The surface this nanobody covers takes in one side of a helix, a run of strands with exposed hydrophobic side chains, and the loops beside them, with a few charged residues among them. It belongs to a HesB/YadR/YfhF family protein from Bacillaceae.

Target: MMFSITSPVVKLYKDELGLKQGDGLQLFCRYAGSESGLCIGVEKGKPTEEDYVQEIDGIHFYVKPHEVWFVEKMSMDYDDIDEQFTINLPSIA

Starting nanobody: QVQLVESGGGLVQAGDSLRVSCAGSGFSFALYDLGWFRQAPGKEREFVASIDPGGSTYYADSVRGRFTISRDNAESMMYLQMNSLKPEDTAVYYCAAALPVYIGELYEEDIDYWGQGTQVTVSS

Computed backbone of the complex, before any changes:
Amino acid sequence: MMFSITSPVVKLYKDELGLKQGDGLQLFCRYAGSESGLCIGVEKGKPTEEDYVQEIDGIHFYVKPHEVWFVEKMSMDYDDIDEQFTINLPSIA
Amino acid sequence: QVQLVESGGGLVQAGDSLRVSCAGSGFSFALYDLGWFRQAPGKEREFVASIDPGGSTYYADSVRGRFTISRDNAESMMYLQMNSLKPEDTAVYYCAAALPVYIGELYEEDIDYWGQGTQVTVSS
């Protein structure tokens, strides 16, 4: 797996965005000014044949080929009891 | 249905501290990037601070070291602790929320939801 997103996180996206089985979410790299560094973006869309895709709980999380390095070994987790979100992004840590 | 409501603004003297708060409702609070912007009279609204869902924080240079942003997802609250206040910090402070998740400072054009603002006035 290139990246991991736990089921609680996927549920949050499904609920917030009204996602259905087979819908796609793009993970992408965004520059946020010189001192803020790189940002991860998330947006609804459809993957193309060249994209890296991980299906998680029926959602296609995808990344453009030139941005795979950015999300490599990324993890997202959500503890719904404490409502705590954890994001690890090793590429820019 | 979506609401962001700021509170805690007021009149203080230079050197004082003040904490402003933002209460969110009607959306999945924990999923959003959150931030504070401010607008001084006659100026454009500017970025102050942001905090991503994972707790990573970012600050404008003018406030770094004096202001601390935090979030409490369980209570759907975001806070801005403002220490060592200066007259130049006088502004209306707005809370903001943006989806998708961004690591870094927020840009006004990417904000999905804005609060109504709370006035902070720092007298010399």

Numbering runs sequentially along each chain, with no antibody scheme. All structures and binding effects here come from computation, not measurement.

At the start, the binder's CDR1 lies against target Leu12, Tyr13 and Glu16, CDR2 meets Phe85 and Ile87, and CDR3 stretches past Arg30 and Cys39 to Leu89 and Ile92. Each design adds swaps to the running best, initially this nanobody.

The binder with P53W/I103A/Y107Q is predicted to underperform the running best. No reliable pose emerges. Binder Pro53 had rested on target Phe85 and Ile87, Ile103 on Cys39, Leu89 and Ile92, and Tyr107 on Ala32. Crowding at 53 or lost hydrophobic surface in CDR3 could be responsible.

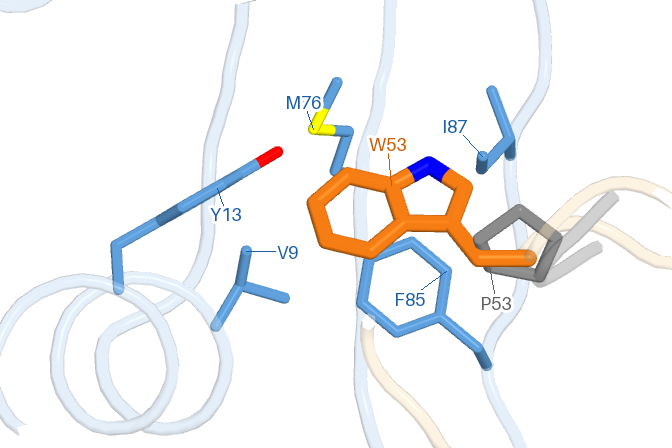
P53W laid onto the earlier pose near target Phe85 and Ile87, with the old side chain gray, the new one orange and target residues blue. The close-ups each come from a single predicted structure, whose polar contacts are dashed; a bond that most other predictions lack is treated as absent in the text.

With A30L/Y102T/I103Q, predicted association is disfavored relative to the running best, and the pose is again uncertain. Binder Ala30, against target Tyr78, grows, while Tyr102, against Arg30 and Cys39, shrinks. Glutamine at 103 offers a polar amide to a greasy patch, plausibly a poor match.

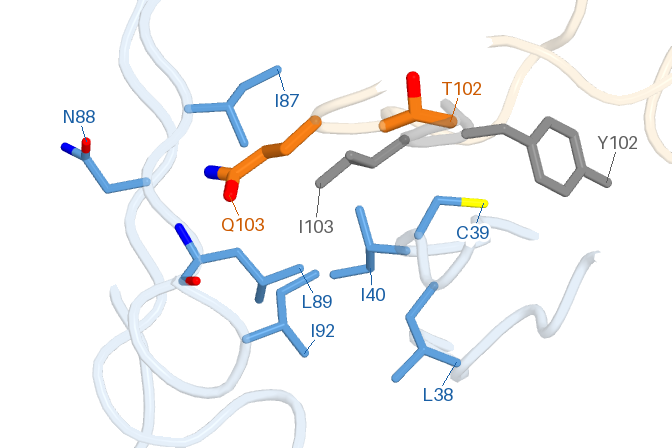
I103Q and Y102T near target Cys39, Leu89 and Ile92.

S28I/V101I makes a much stronger predicted hit and becomes the running best. Binder Ile28 gives up serine's side-chain hydrogen bond to target Glu16 but keeps the backbone one, and extends its packing to Leu12 and Asp15. Val101 had only grazed the target, whereas Ile101 packs on Ile87. The pose shifts, and binder residues 101 and 103 now form backbone hydrogen bonds with target Ile40 and Leu38. That strand-like pairing may explain much of the gain.

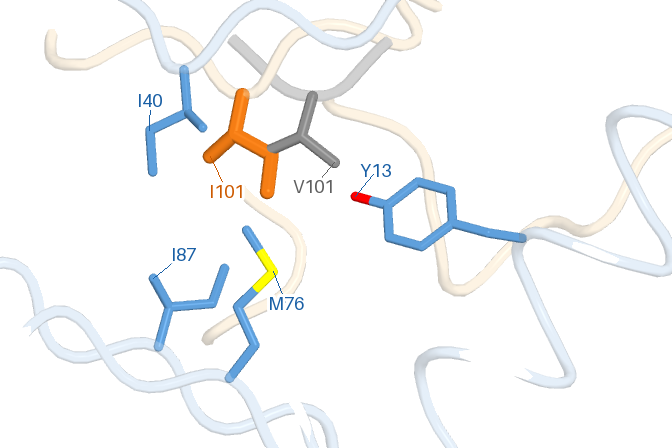
V101I beside target Ile40 and Ile87.

The binder with I28V/Y32K/P53F is expected to fall far short of the running best. It has no dependable pose. Binder Tyr32 had both packed against target Glu16 and hydrogen-bonded to it. Lysine offers a complementary charge but no ring, though the shorter residue 28 or bulkier 53 could equally be at fault.

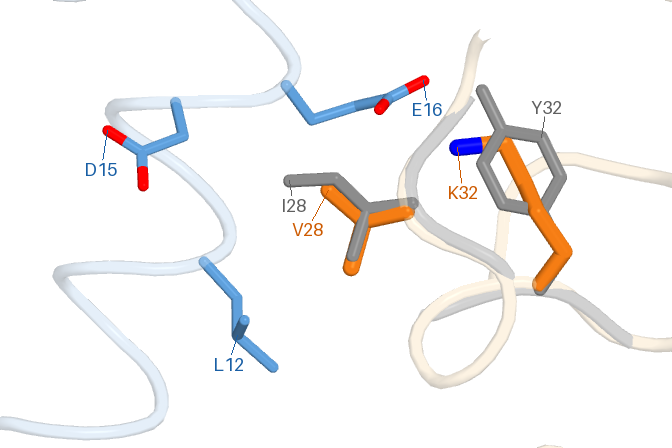
I28V and Y32K laid onto the earlier pose near target Leu12, Asp15 and Glu16.

For F27R/P53M/E109Q, modelled association is strongly disfavored, and the binder cannot be placed with confidence. Its Phe27 had only brushed target Glu16, and Glu109 had no lasting contact. Suspicion falls on losing the rigid Pro53, or on a role for Phe27 in shaping CDR1.

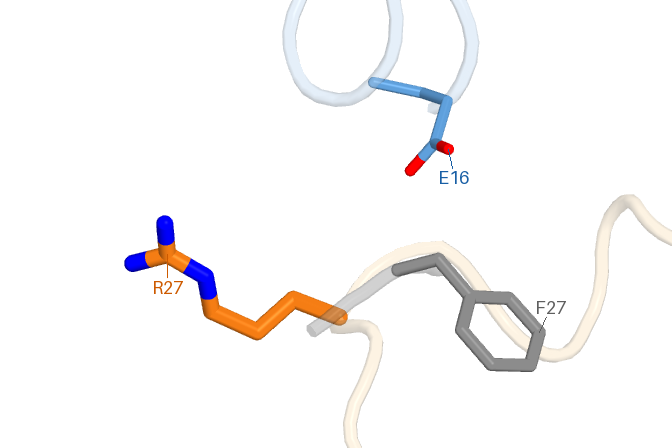
F27R laid onto the earlier pose near target Glu16.

Y32L/G54E gives a much weaker predicted hit, with no settled pose. Leucine cannot supply binder Tyr32's hydrogen bond to target Glu16, and glutamate adds a charge where Gly54 skimmed the hydrophobic Phe85 and Ile87.

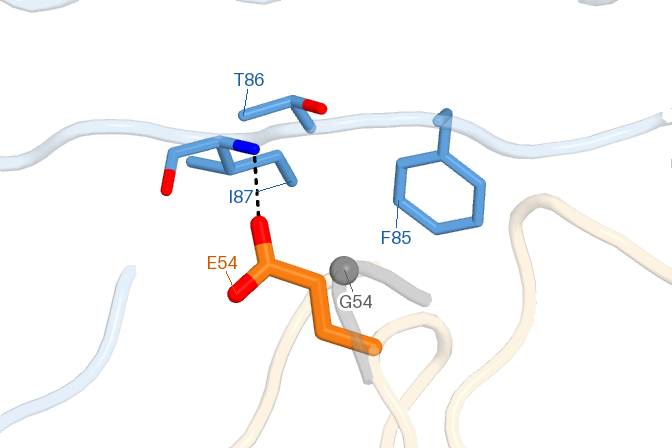
G54E near target Phe85, Thr86 and Ile87.

The binder with P100E/Y102S/I103M is predicted to outbind the running best, and takes its place. Where binder Pro100 made little contact, Glu100 forms a salt bridge with target Arg30 and packs on Cys39. Ser102 surrenders tyrosine's hydrogen bond to that arginine and most of its packing. Met103 keeps the backbone bond to Leu38 and reaches Leu89 as well as Leu38 and Ile92. The new charge pair and hydrophobic reach seem to outweigh the lost ring.

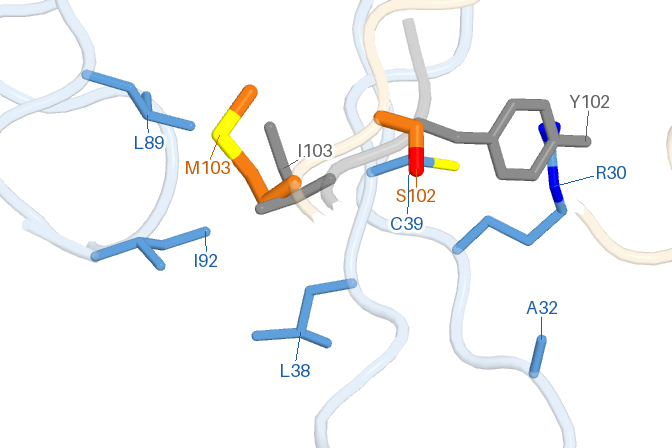
I103M and Y102S near target Arg30, Leu38, Leu89 and Ile92.

With F27N/E100V, computed association is heavily disfavored. Binder Val100 packs on target Cys39 and Gly41 but cannot pair with Arg30. Asn27 makes no steady contact, and neighboring Ile28 loses its backbone bond to Glu16, so both loops may contribute.

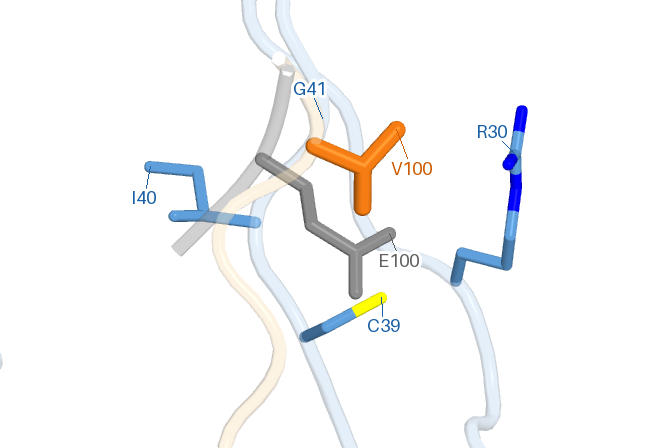
E100V near target Arg30, Cys39 and Gly41.

Y32N/I101F/S102F is a far weaker hit in the prediction, and its pose is unresolved. The binder loses the tyrosine that held target Glu16 and gains adjacent rings where CDR3 runs along Cys39 and Ile40. Either change could disturb the fit.

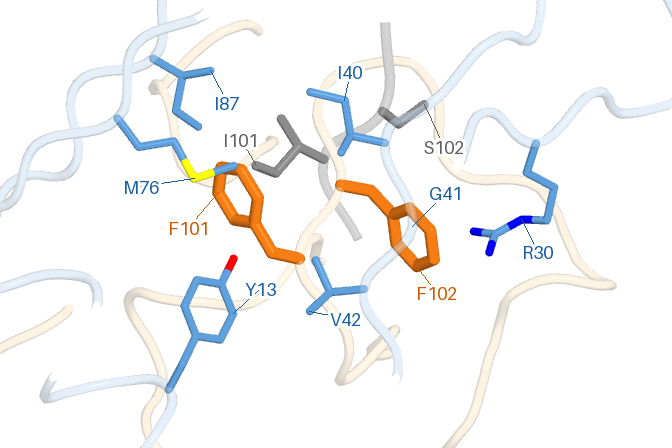
I101F and S102F laid onto the earlier pose near target Arg30, Ile40 and Ile87.

The binder with Y32N/L99I is predicted to underperform by a wide margin. Again no pose is trustworthy. Binder Leu99 had packed on target Leu17 and Val42, and isoleucine keeps its size while moving the branch point. The loss of Tyr32 is a recurring suspect, though it is never tested alone.

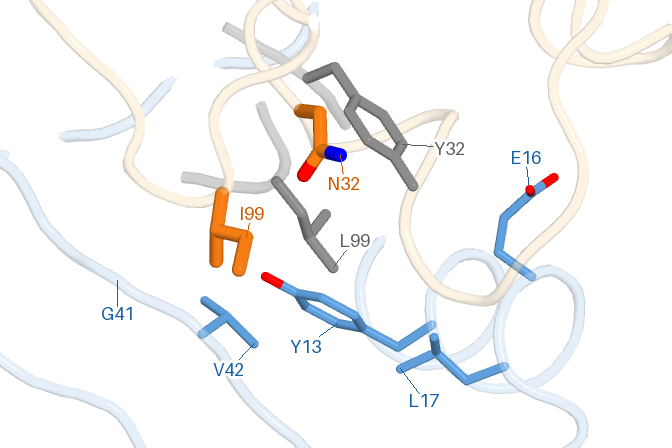
L99I and Y32N near target Glu16, Leu17 and Val42.

For L31I/G54R/S102A, predicted association is disfavored. Binder Ile31 keeps leucine's partners, target Leu12, Tyr13, Glu16 and Phe85, and Ala102 is as peripheral as serine. Arg54 adds a backbone hydrogen bond to Gln84 and packs on Ile87, while binder Asn73 loses its bond to Glu83 and Ile101 its contact with Met76. These trades do not clearly explain the decline.

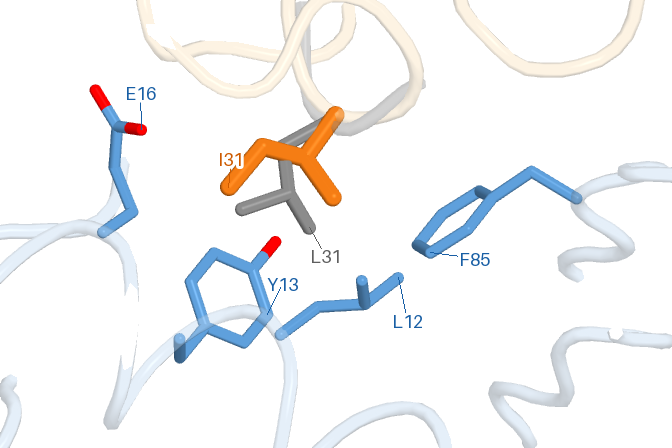
L31I among target Leu12, Tyr13, Glu16 and Phe85.

L31K/G54Y yields a much weaker modelled hit. The binder adopts a different pose, in which neither new residue holds on to the target. Binder Leu31 had occupied a largely hydrophobic site, where burying a lysine is probably costly, and tyrosine needs far more room than Gly54.

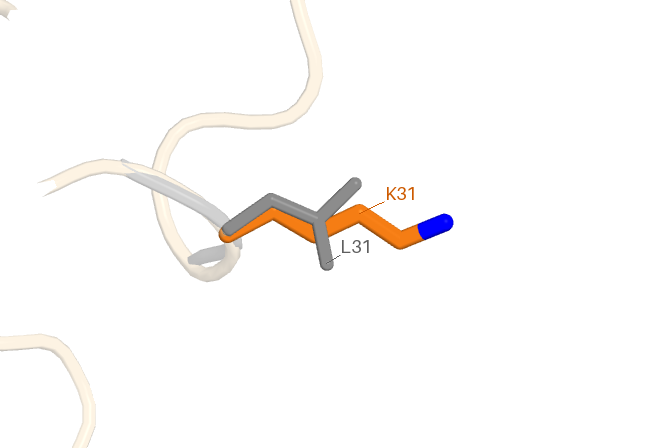
L31K with the old binder laid onto the new pose, and no target residue close enough to draw.

The binder with I28S/E100R is expected to trail the running best badly. Binder Ser28 regains its side-chain hydrogen bond to target Glu16 but lets go of Leu12 and Asp15. Arg100 still touches Cys39, yet replaces the salt bridge with a positive charge near target Arg30. Both probably hurt.

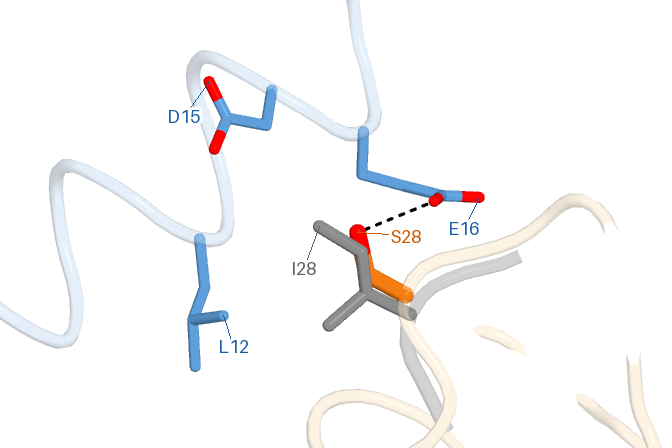
I28S beside target Leu12, Asp15 and Glu16.

With F27G/Y32F/G54L, predicted association is strongly disfavored and no clear pose forms. Phenylalanine at binder position 32 keeps the ring but lacks the hydroxyl for target Glu16. That hints at a need for the hydrogen bond, although the glycine swaps could also reshape CDR1 and CDR2.

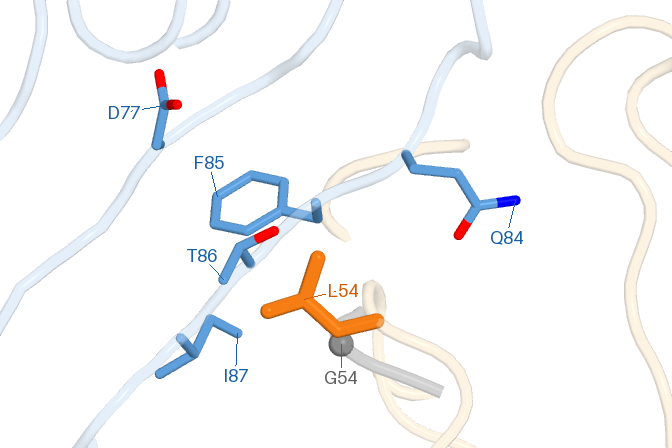
G54L laid onto the earlier pose near target Gln84, Phe85 and Ile87.

I28V/Y32L/E100D makes a far weaker computed hit, also without a credible pose. The CDR1 swaps trim side chains that held the target helix. Binder Asp100 keeps the negative charge with less reach toward target Arg30, but its own effect cannot be separated.

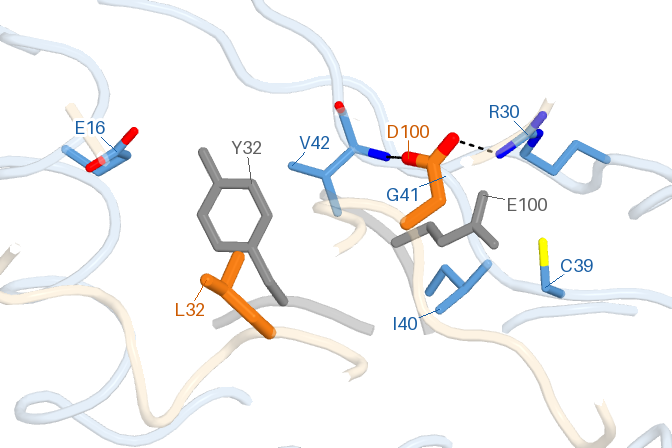
E100D and Y32L near target Glu16, Arg30 and Cys39.

The binder with L34M/M103W/Y107L is predicted to outbind the running best and replaces it. Binder Trp103 keeps the backbone bond to target Leu38 and, though it no longer packs on that residue, spreads across Cys39, Ile40, Ile87, Leu89 and Ile92. Leu107 touches Gly33 as well as Ala32, and Glu105 gains a backbone bond to Gly33. Position 34 stays out of the interface. Tryptophan's broad hydrophobic face is the likeliest contributor.

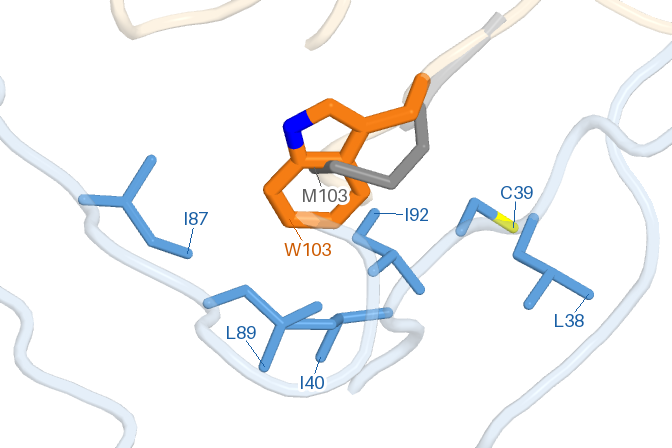
M103W among target Cys39, Ile40, Ile87, Leu89 and Ile92.

For E105N/D110L, modelled association is disfavored. Binder Asn105 loses glutamate's hold on target Gly33 and Ser34. Leu110 still packs on Arg30 but cannot form aspartate's salt bridge, and the bridge from binder Glu100 disappears too. Packing alone seems a poor substitute for charge here.

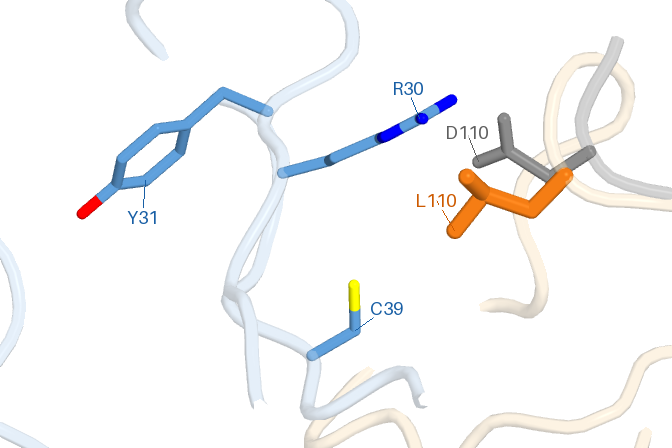
D110L beside target Arg30.

P53L/I101F/L107D is a weaker predicted hit. Binder Leu53 adds contact with target Ile87, Phe101 keeps its backbone bond and reaches Val42, Met74 and Met76, and Asp107 stays on Ala32 and Gly33. The contacts do not explain the drop, though strain or a partly buried aspartate might.

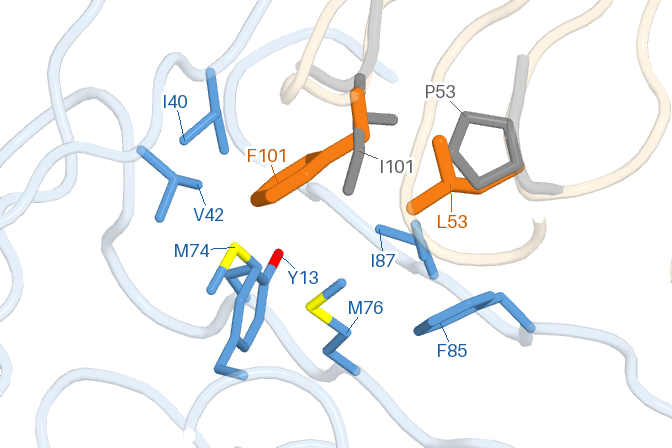
I101F and P53L near target Ile40, Met76, Phe85 and Ile87.

The binder with I28A/G54S/D110G is predicted to underperform substantially. Binder Ala28 retains target Glu16 but no longer reaches Leu12 or Asp15, and Gly110 forfeits the salt bridge to Arg30. A new backbone hydrogen bond from Ser54 to Gln84 apparently cannot compensate.

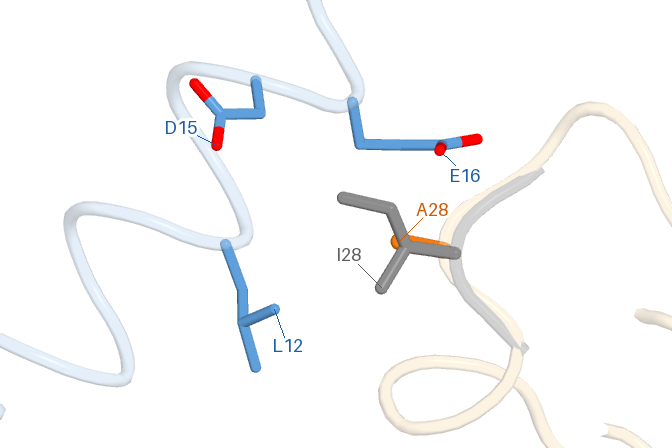
I28A beside target Leu12, Asp15 and Glu16.

The best design overall carries S28I/L34M/P100E/V101I/Y102S/I103W/Y107L. It is predicted to bind far better than the starting nanobody, and its modelled interface is confident.

Final nanobody: QVQLVESGGGLVQAGDSLRVSCAGSGFIFALYDMGWFRQAPGKEREFVASIDPGGSTYYADSVRGRFTISRDNAESMMYLQMNSLKPEDTAVYYCAAALEISWGELLEEDIDYWGQGTQVTVSS

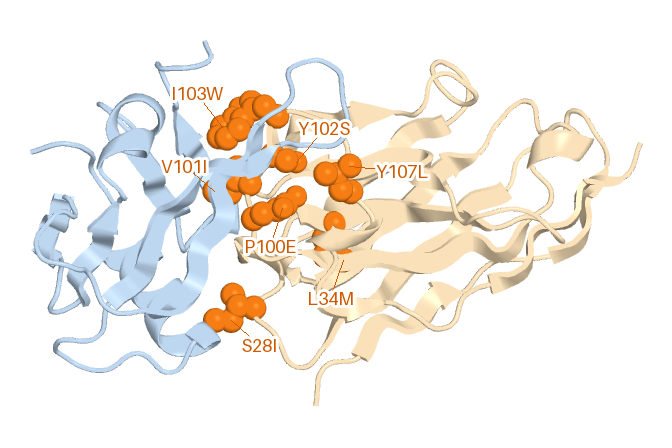
The whole final complex, with the target pale blue, the binder pale orange and the side chains that differ from the start as orange spheres.

Since the swaps always came in groups, what this target wants is inferred from patterns. Along its helix, the predictions favor hydrophobic binder residues, Ile28 and Leu31, covering target Leu12, with Tyr32 hydrogen-bonding to Glu16. Along its strands, they favor CDR3 backbone pairing with Leu38 and Ile40, leucine at 99, isoleucine at 101 and a large hydrophobe, such as tryptophan, at 103. Target Arg30 is best met by acidic binder residues, Glu100 and Asp110, while the loop around Gly33 suits Glu105 and Leu107.

The predictions disfavor designs that shrink binder residue 28, put a charge at 31, make 103 small or polar, or take negative charge away from Arg30. Every design replacing the binder's Phe27, Tyr32, Pro53 or Gly54 also fares worse, so these are best kept, even where a substitute promises extra contacts.